The target is bacterial redox-active disulfide protein 2.

Target sequence: MDIKVLGMGCANCEKLERMVFNALAELNIDANVQKVQDIPEIMKYGVMSTPGLVINEKVVLSGRVPSKAELEKIILEHANQ

Starting nanobody, numbered sequentially along the chain: QVQLQESGGGLVQPGGSLRLSCAASGFNTGISYDSWVRQAPGEGREWVSSIRNIDGRTFYAKSVKGRFTIARDNVKNTLYLLMDSLKSDDTAVYYCAKVVAVEYGDAISWGQGTQVTVSS

Predicted structure:
């Protein structure tokens, strides 16, 4: 499972990244997590705002930081696929 | 708040040239990256070029470097893409976009796109 956090280093982008690492640890899930800060790579996904969360090349949310419960649900849904 | 409108697309023969324009309306107060991104039929978006407003520094994808030139007219608030030595692989819808980095996230405004067709 590949997870990417999109954003040029915003406060909410860093918060989302920390939440992703914490959620993976709590769920005991192995994933490759990348911080995507370069404009060329961010624009590939066509988002209108960051932070963006991309799982296995699919944008699953953008422009907000989810609750812990929502984030864990999203991760579990993509881990079972 | 920022609205973008592309123009200048069209049909051109291989080896030909086009100039795309992107007129911006609205106002932003931060560092921005004005960009061109293209999307060929059935494919994902591909970043083409950017210009950073504060110092005018330019950036190009390897596939277009040496053939395309990005430029900005700050008086007219207009972004340009000068495309030379066009190839069939350059056929795509070309979008302009403005990326503004703010404390809580990045705001990205997208235009509606202009079609460029390089006929074989």
């Amino acid at each position: 499972m590949d997870i990417k956090v999109l954003g040029m280093g915003c406060a909410n982008c860093e918060k989302l990244e920390r939440m992703v690492f914490n959620a993976l640890a709590e769920l005991n899930i192995d994933a490759n997590v990348q911080k995507v800060q370069d404009i060329p790579e961010i624009m590939k996904y066509g988002v209108m705002s960051t932070p963006g969360l991309v799982i296995n090349e699919k944008v699953v949310l953008s422009g907000r930081v989810p609750s812990k419960a929502e984030l864990e649900k999203i991760i579990l849904e993509h881990a079972n696929q | 708040q920022v609205q973008l409108q592309e123009s200048g697309g069209g049909l051109v023969q291989p080896g030909g040239s086009l100039r795309l324009s992107c007129a911006a309306s609205g106002f932003n107060t931060g560092i921005s990256y004005d960009s061109w991104v293209r999307q060929a039929p059935g494919e994902g978006r591909e970043w083409v070029s950017s210009i950073r407003n504060i110092d005018g520094r330019t950036f190009y994808a390897k596939s277009v470097k040496g053939r395309f030139t990005i430029a900005r007219d700050n008086v007219k608030n207009t972004l340009y893409l000068l495309m030379d030595s066009l190839k069939s692989d350059d056929t795509a819808v070309y979008y302009c976009a403005k990326v503004v980095a703010v404390e809580y996230g990045d705001a990205i405004s997208w235009g509606q796109g202009t079609q460029v067709t390089v006929s074989s």

All structures and binding effects described here come from computation, not experiment.

## Round 1: E103D and D106S

Problem: What happens when two acidic side chains in the nanobody's CDR3 are shortened by E103D and D106S?

Solution: The modelled interface deteriorates. In the starting design, our first baseline, binder Asp106 hydrogen-bonds to the target's Thr50 and Met8 backbone, while binder Glu103 only grazes target Cys10 and Ala11. The variant cannot be placed reliably on the target, and this round alone cannot divide the blame.

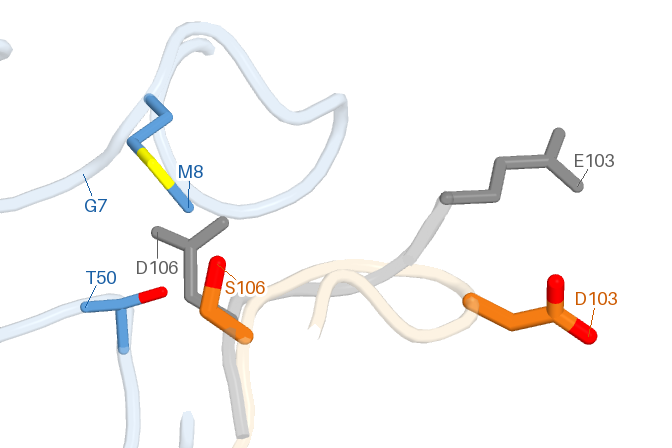
E103D and D106S, with old side chains in gray, new ones in orange, and target Gly7, Met8 and Thr50 in blue. Dashes in these pictures mark polar contacts in a single prediction; the description keeps to bonds found in a majority of the models.

## Round 2: D106S

Problem: How does D106S fare on its own?

Solution: It is predicted to weaken binding, again leaving the pose uncertain. Serine is uncharged and shorter than aspartate, so it probably cannot reproduce the side-chain hydrogen bonds to target Met8 and Thr50.

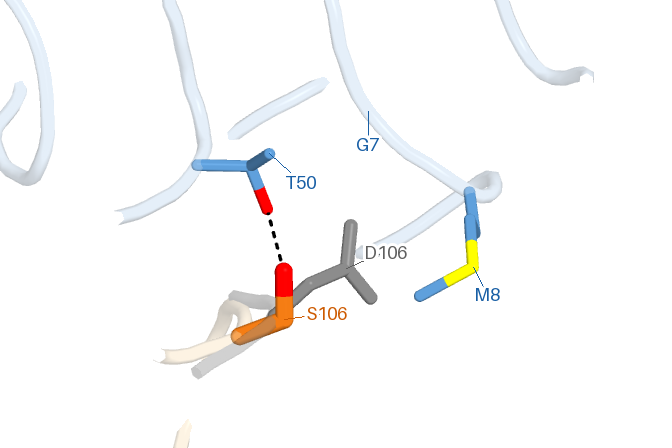
D106S beside target Gly7, Met8 and Thr50.

## Round 3: D106N

Problem: What about D106N, which keeps aspartate's size but removes its charge?

Solution: This mutation is predicted to be deleterious too, and yields no dependable pose. Asparagine replaces an oxygen that accepts hydrogen bonds with a group that donates them. Together with the serine result, this suggests that the target's Met8 backbone and Thr50 prefer a carboxylate. Binder Asp106 stays.

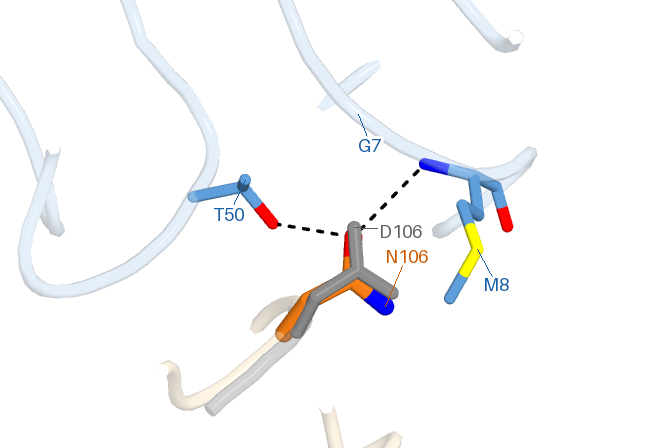
D106N with target Gly7, Met8 and Thr50.

## Round 4: V102G

Problem: V102G removes a branched side chain from CDR3. What is the effect?

Solution: The modelled interface improves greatly, and this variant becomes the baseline. Binder position 102 only brushes target Cys10 before and after, but nearby binder Tyr104 now rests against target Ala11. The benefit may be indirect, with glycine allowing a loop shape that valine resists.

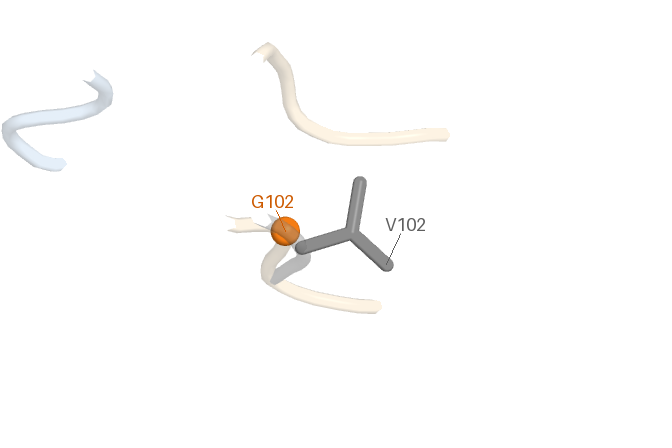
V102G, with no target residue near enough to show.

## Round 5: I108Y

Problem: How does the interface respond to an aromatic ring late in CDR3, through I108Y?

Solution: Predicted binding weakens sharply, so Ile108 is kept. Like isoleucine, tyrosine lies against target Val47 and Met48 and makes a backbone hydrogen bond with Met48. It also reaches target Ile42 and Met43, and binder Tyr104 gains packing with target Asn12. However, binder Asp106 loses its packing against target Thr50, hinting that the ring's bulk displaces a more valuable interaction.

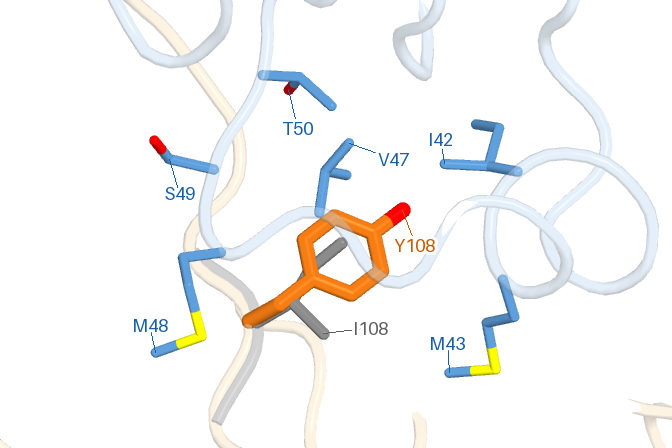
I108Y among target Ile42, Met43, Val47, Met48, Ser49 and Thr50.

## Round 6: V99L and A107R

Problem: What follows from enlarging two CDR3 side chains with V99L and A107R?

Solution: The pair is predicted to be beneficial, and both join the baseline. Binder Leu99 keeps valine's contacts with target Met8, Ile39 and Met43, while binder Arg107 only skims target Met48 and Ser49. Binder Tyr33 gains contact with target Met8, and target Met43 trades binder Ser35 for Ile108. Leucine may fill this hydrophobic patch better, but neither mutation is tested alone.

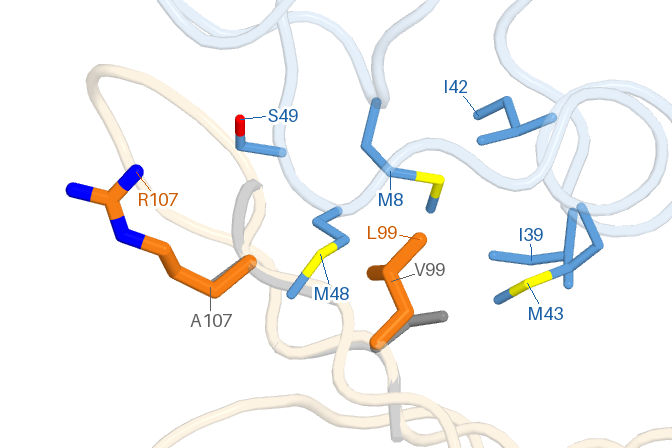
V99L and A107R with target Met8, Ile39, Ile42, Met43, Met48 and Ser49.

## Round 7: G105L

Problem: What does G105L do by giving a CDR3 glycine a hydrophobic side chain?

Solution: The modelled interface deteriorates, and Gly105 remains. Leucine makes only glancing contact with target Cys10, Thr50 and Gly63, and binder Tyr104 gains a backbone-to-backbone hydrogen bond with target Asn12. These contacts do not explain the decline; the loop may need glycine's flexibility here.

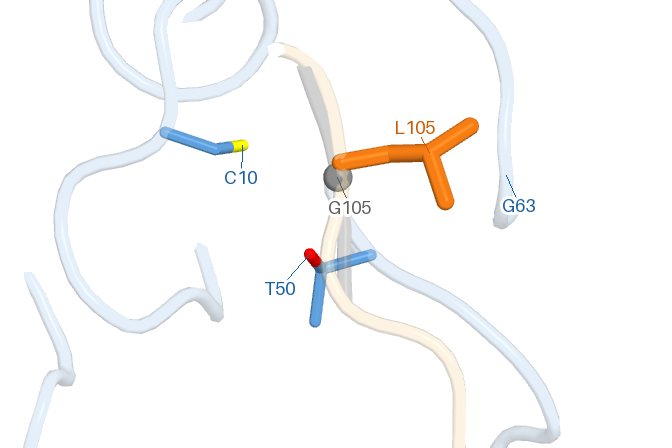
G105L near target Cys10, Thr50 and Gly63.

## Round 8: A101V

Problem: A101V adds two methyl groups to a CDR3 side chain. How does it rank?

Solution: It is predicted to strengthen binding and is carried forward. Alanine has no consistent partner on the target, whereas valine reaches target Met8. Covering more of that nonpolar side chain plausibly accounts for the gain.

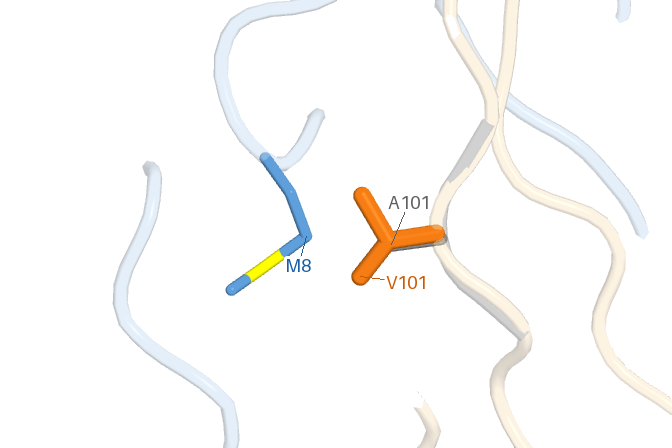
A101V beside target Met8.

## Round 9: E103Y

Problem: What comes of exchanging a CDR3 charge for a ring with E103Y?

Solution: The exchange is predicted to be neutral, so the baseline stands. Either residue makes a backbone hydrogen bond with target Ala11. Binder Tyr103 also leans on that alanine, but binder Tyr104 stops doing so, and the two changes may cancel.

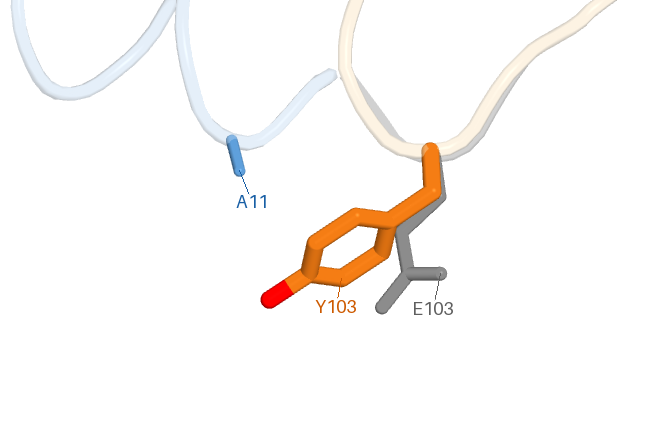
E103Y next to target Ala11.

## Round 10: R57A

Problem: How does trimming a CDR2 arginine with R57A affect the design?

Solution: The modelled interface is essentially unchanged, and the mutation is not kept. Neither side chain engages the target consistently, which probably explains the indifference.

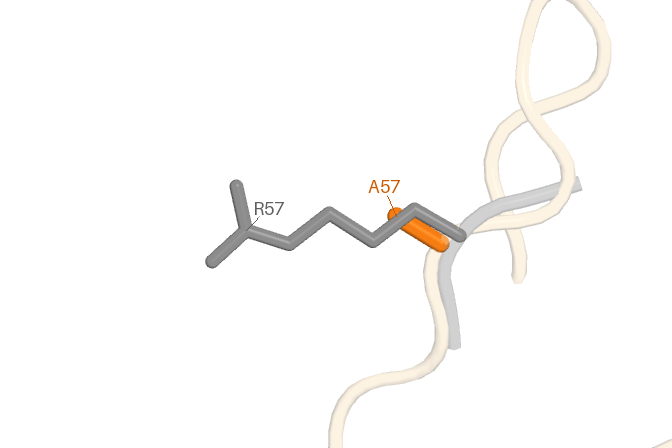
R57A, with no target residue within drawing range.

## Round 11: R107N

Problem: What if R107N puts a short, uncharged amide in place of the CDR3 arginine?

Solution: Predicted binding holds steady, and Arg107 stays. Both residues sit at the fringe of target Met48 and Ser49, so arginine's charge and length appear dispensable.

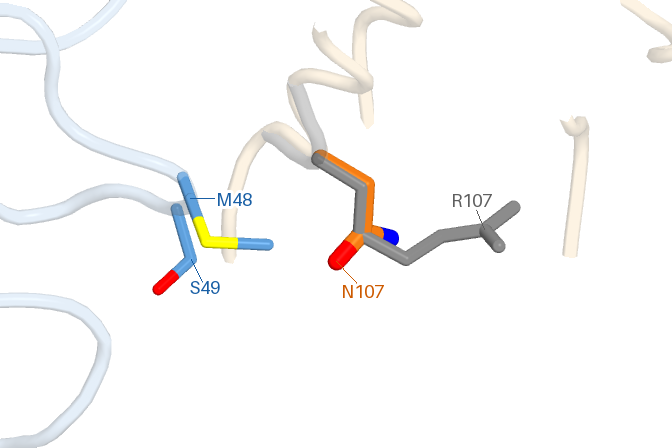
R107N near target Met48 and Ser49.

## Round 12: S35T and S50D

Problem: What is the combined effect of S35T in CDR1 and S50D in CDR2?

Solution: Together they are predicted to be neutral, and neither is adopted. Binder Thr35, like serine, scarcely meets target Ile39 and Met43. Binder Asp50 makes closer contact with target Ile39, but binder Val37 loses its contact with target Met43, possibly offsetting any gain.

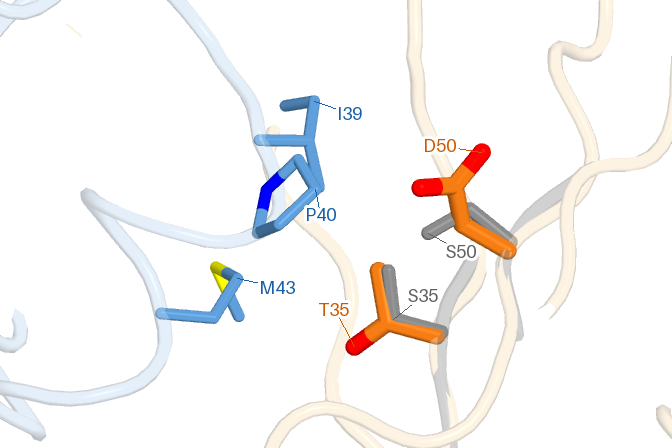
S35T and S50D with target Ile39, Pro40 and Met43.

## Round 13: S35W

Problem: How does a much larger residue fare at the same CDR1 position, with S35W?

Solution: It is predicted to be strongly deleterious, so Ser35 remains. Serine lightly touches target Ile39 and Met43, while the tryptophan variant has no trustworthy pose to inspect. Since threonine is tolerated alongside S50D, the likely reading is that there is room for a small residue but not an indole ring.

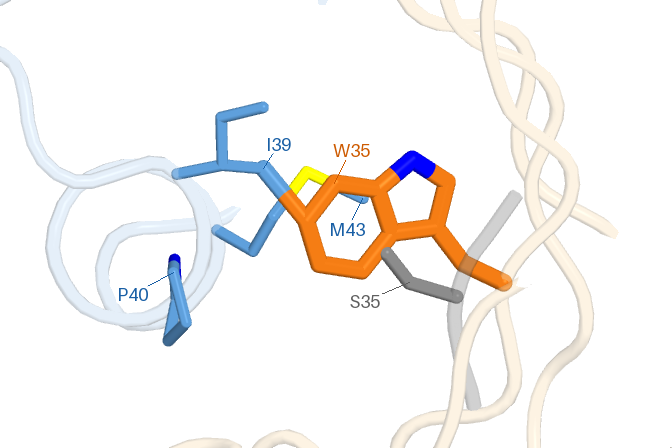
S35W beside target Ile39, Pro40 and Met43.

## Round 14: S50L and L99Y

Problem: What happens when S50L in CDR2 accompanies L99Y in CDR3?

Solution: The modelled interface neither improves nor deteriorates appreciably, leaving the baseline in place. Binder Leu50 settles against target Ile39, and binder Tyr99 adds target Ile42 to leucine's partners. Elsewhere contacts are reshuffled: binder Val101 and Asp106 lose packing with target Met8, binder Ile108 exchanges target Met43 for Ser49, and binder Ser35 regains target Met43. Gains and losses seem to balance, though each mutation's share is unknown.

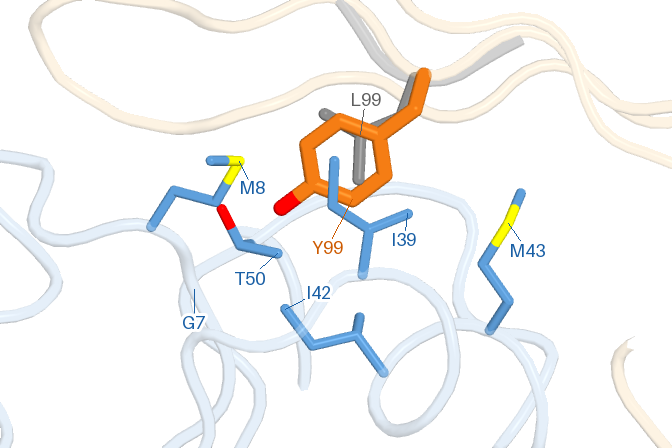
L99Y among target Gly7, Met8, Ile39, Ile42, Met43 and Thr50.

## Round 15: L99D

Problem: L99D keeps a similar branched shape but introduces a charge. What is the result?

Solution: The modelled interface deteriorates severely, and Leu99 is retained. Aspartate hardly engages target Met8, Ile39 and Met43, against which leucine fits closely. Binder Asp106 also loses its side-chain hydrogen bonds to the target's Met8 backbone and Thr50, along with its packing against Met8. A carboxylate is probably costly to bury in this greasy patch, and the disturbance appears to spread.

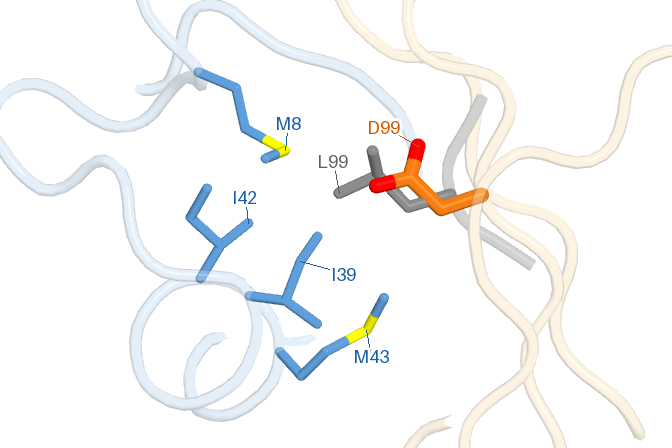
L99D with target Met8, Ile39, Ile42 and Met43.

## Round 16: R107I

Problem: What does a hydrophobic replacement for the CDR3 arginine, R107I, bring?

Solution: It is predicted to be neutral and is left out. Isoleucine, like arginine and asparagine, only grazes target Met48 and Ser49. Such tolerance points toward V99L as the source of the gain in round 6, without proving it.

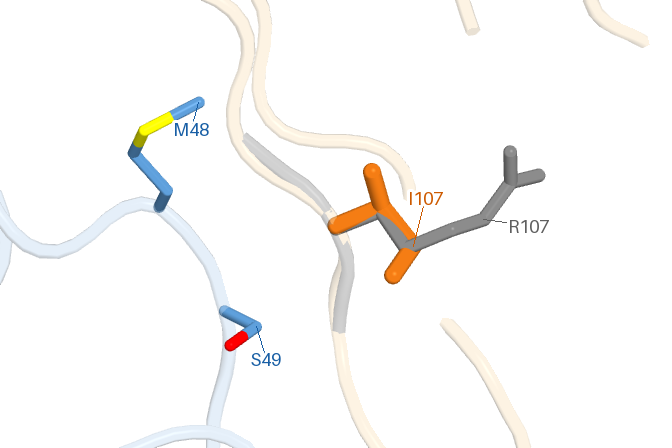
R107I near target Met48 and Ser49.

## The overall picture

The top-ranked design carries V99L, A101V, V102G and A107R. It ranks far above the start, and its interface is predicted with confidence.

Final sequence: QVQLQESGGGLVQPGGSLRLSCAASGFNTGISYDSWVRQAPGEGREWVSSIRNIDGRTFYAKSVKGRFTIARDNVKNTLYLLMDSLKSDDTAVYYCAKLVVGEYGDRISWGQGTQVTVSS

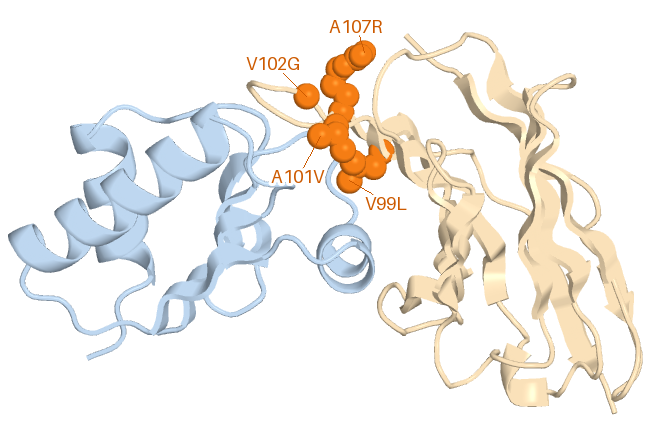
The final complex, with the target in pale blue, the binder in pale orange, and side chains that differ from the start as orange spheres.

The predictions favor a binder that covers the target's hydrophobic Met8, Ile39 and Met43 with largely nonpolar side chains. Binder Leu99, Val101 and Tyr33 do much of this, while the aliphatic binder Ile108 extends the cover to target Val47 and Met48. The binder's framework residues Val37, Arg45, Trp47 and Trp110, which are never varied, contact the target between Pro40 and Val47.

On the polar side, the predictions favor aspartate at binder position 106, bonded to the target's Met8 backbone and Thr50. The backbones of binder residues 103, 104 and 108 add hydrogen bonds to target Ala11, Asn12 and Met48. Glycine is preferred at binder positions 102 and 105, probably for loop shape, while positions 50, 57, 103 and 107 offer some freedom.

The binder changes to avoid, as modelled, are a negative charge at 99, a bulky ring at 35 or 108, branched side chains at 102 or 105, and loss of the carboxylate at 106.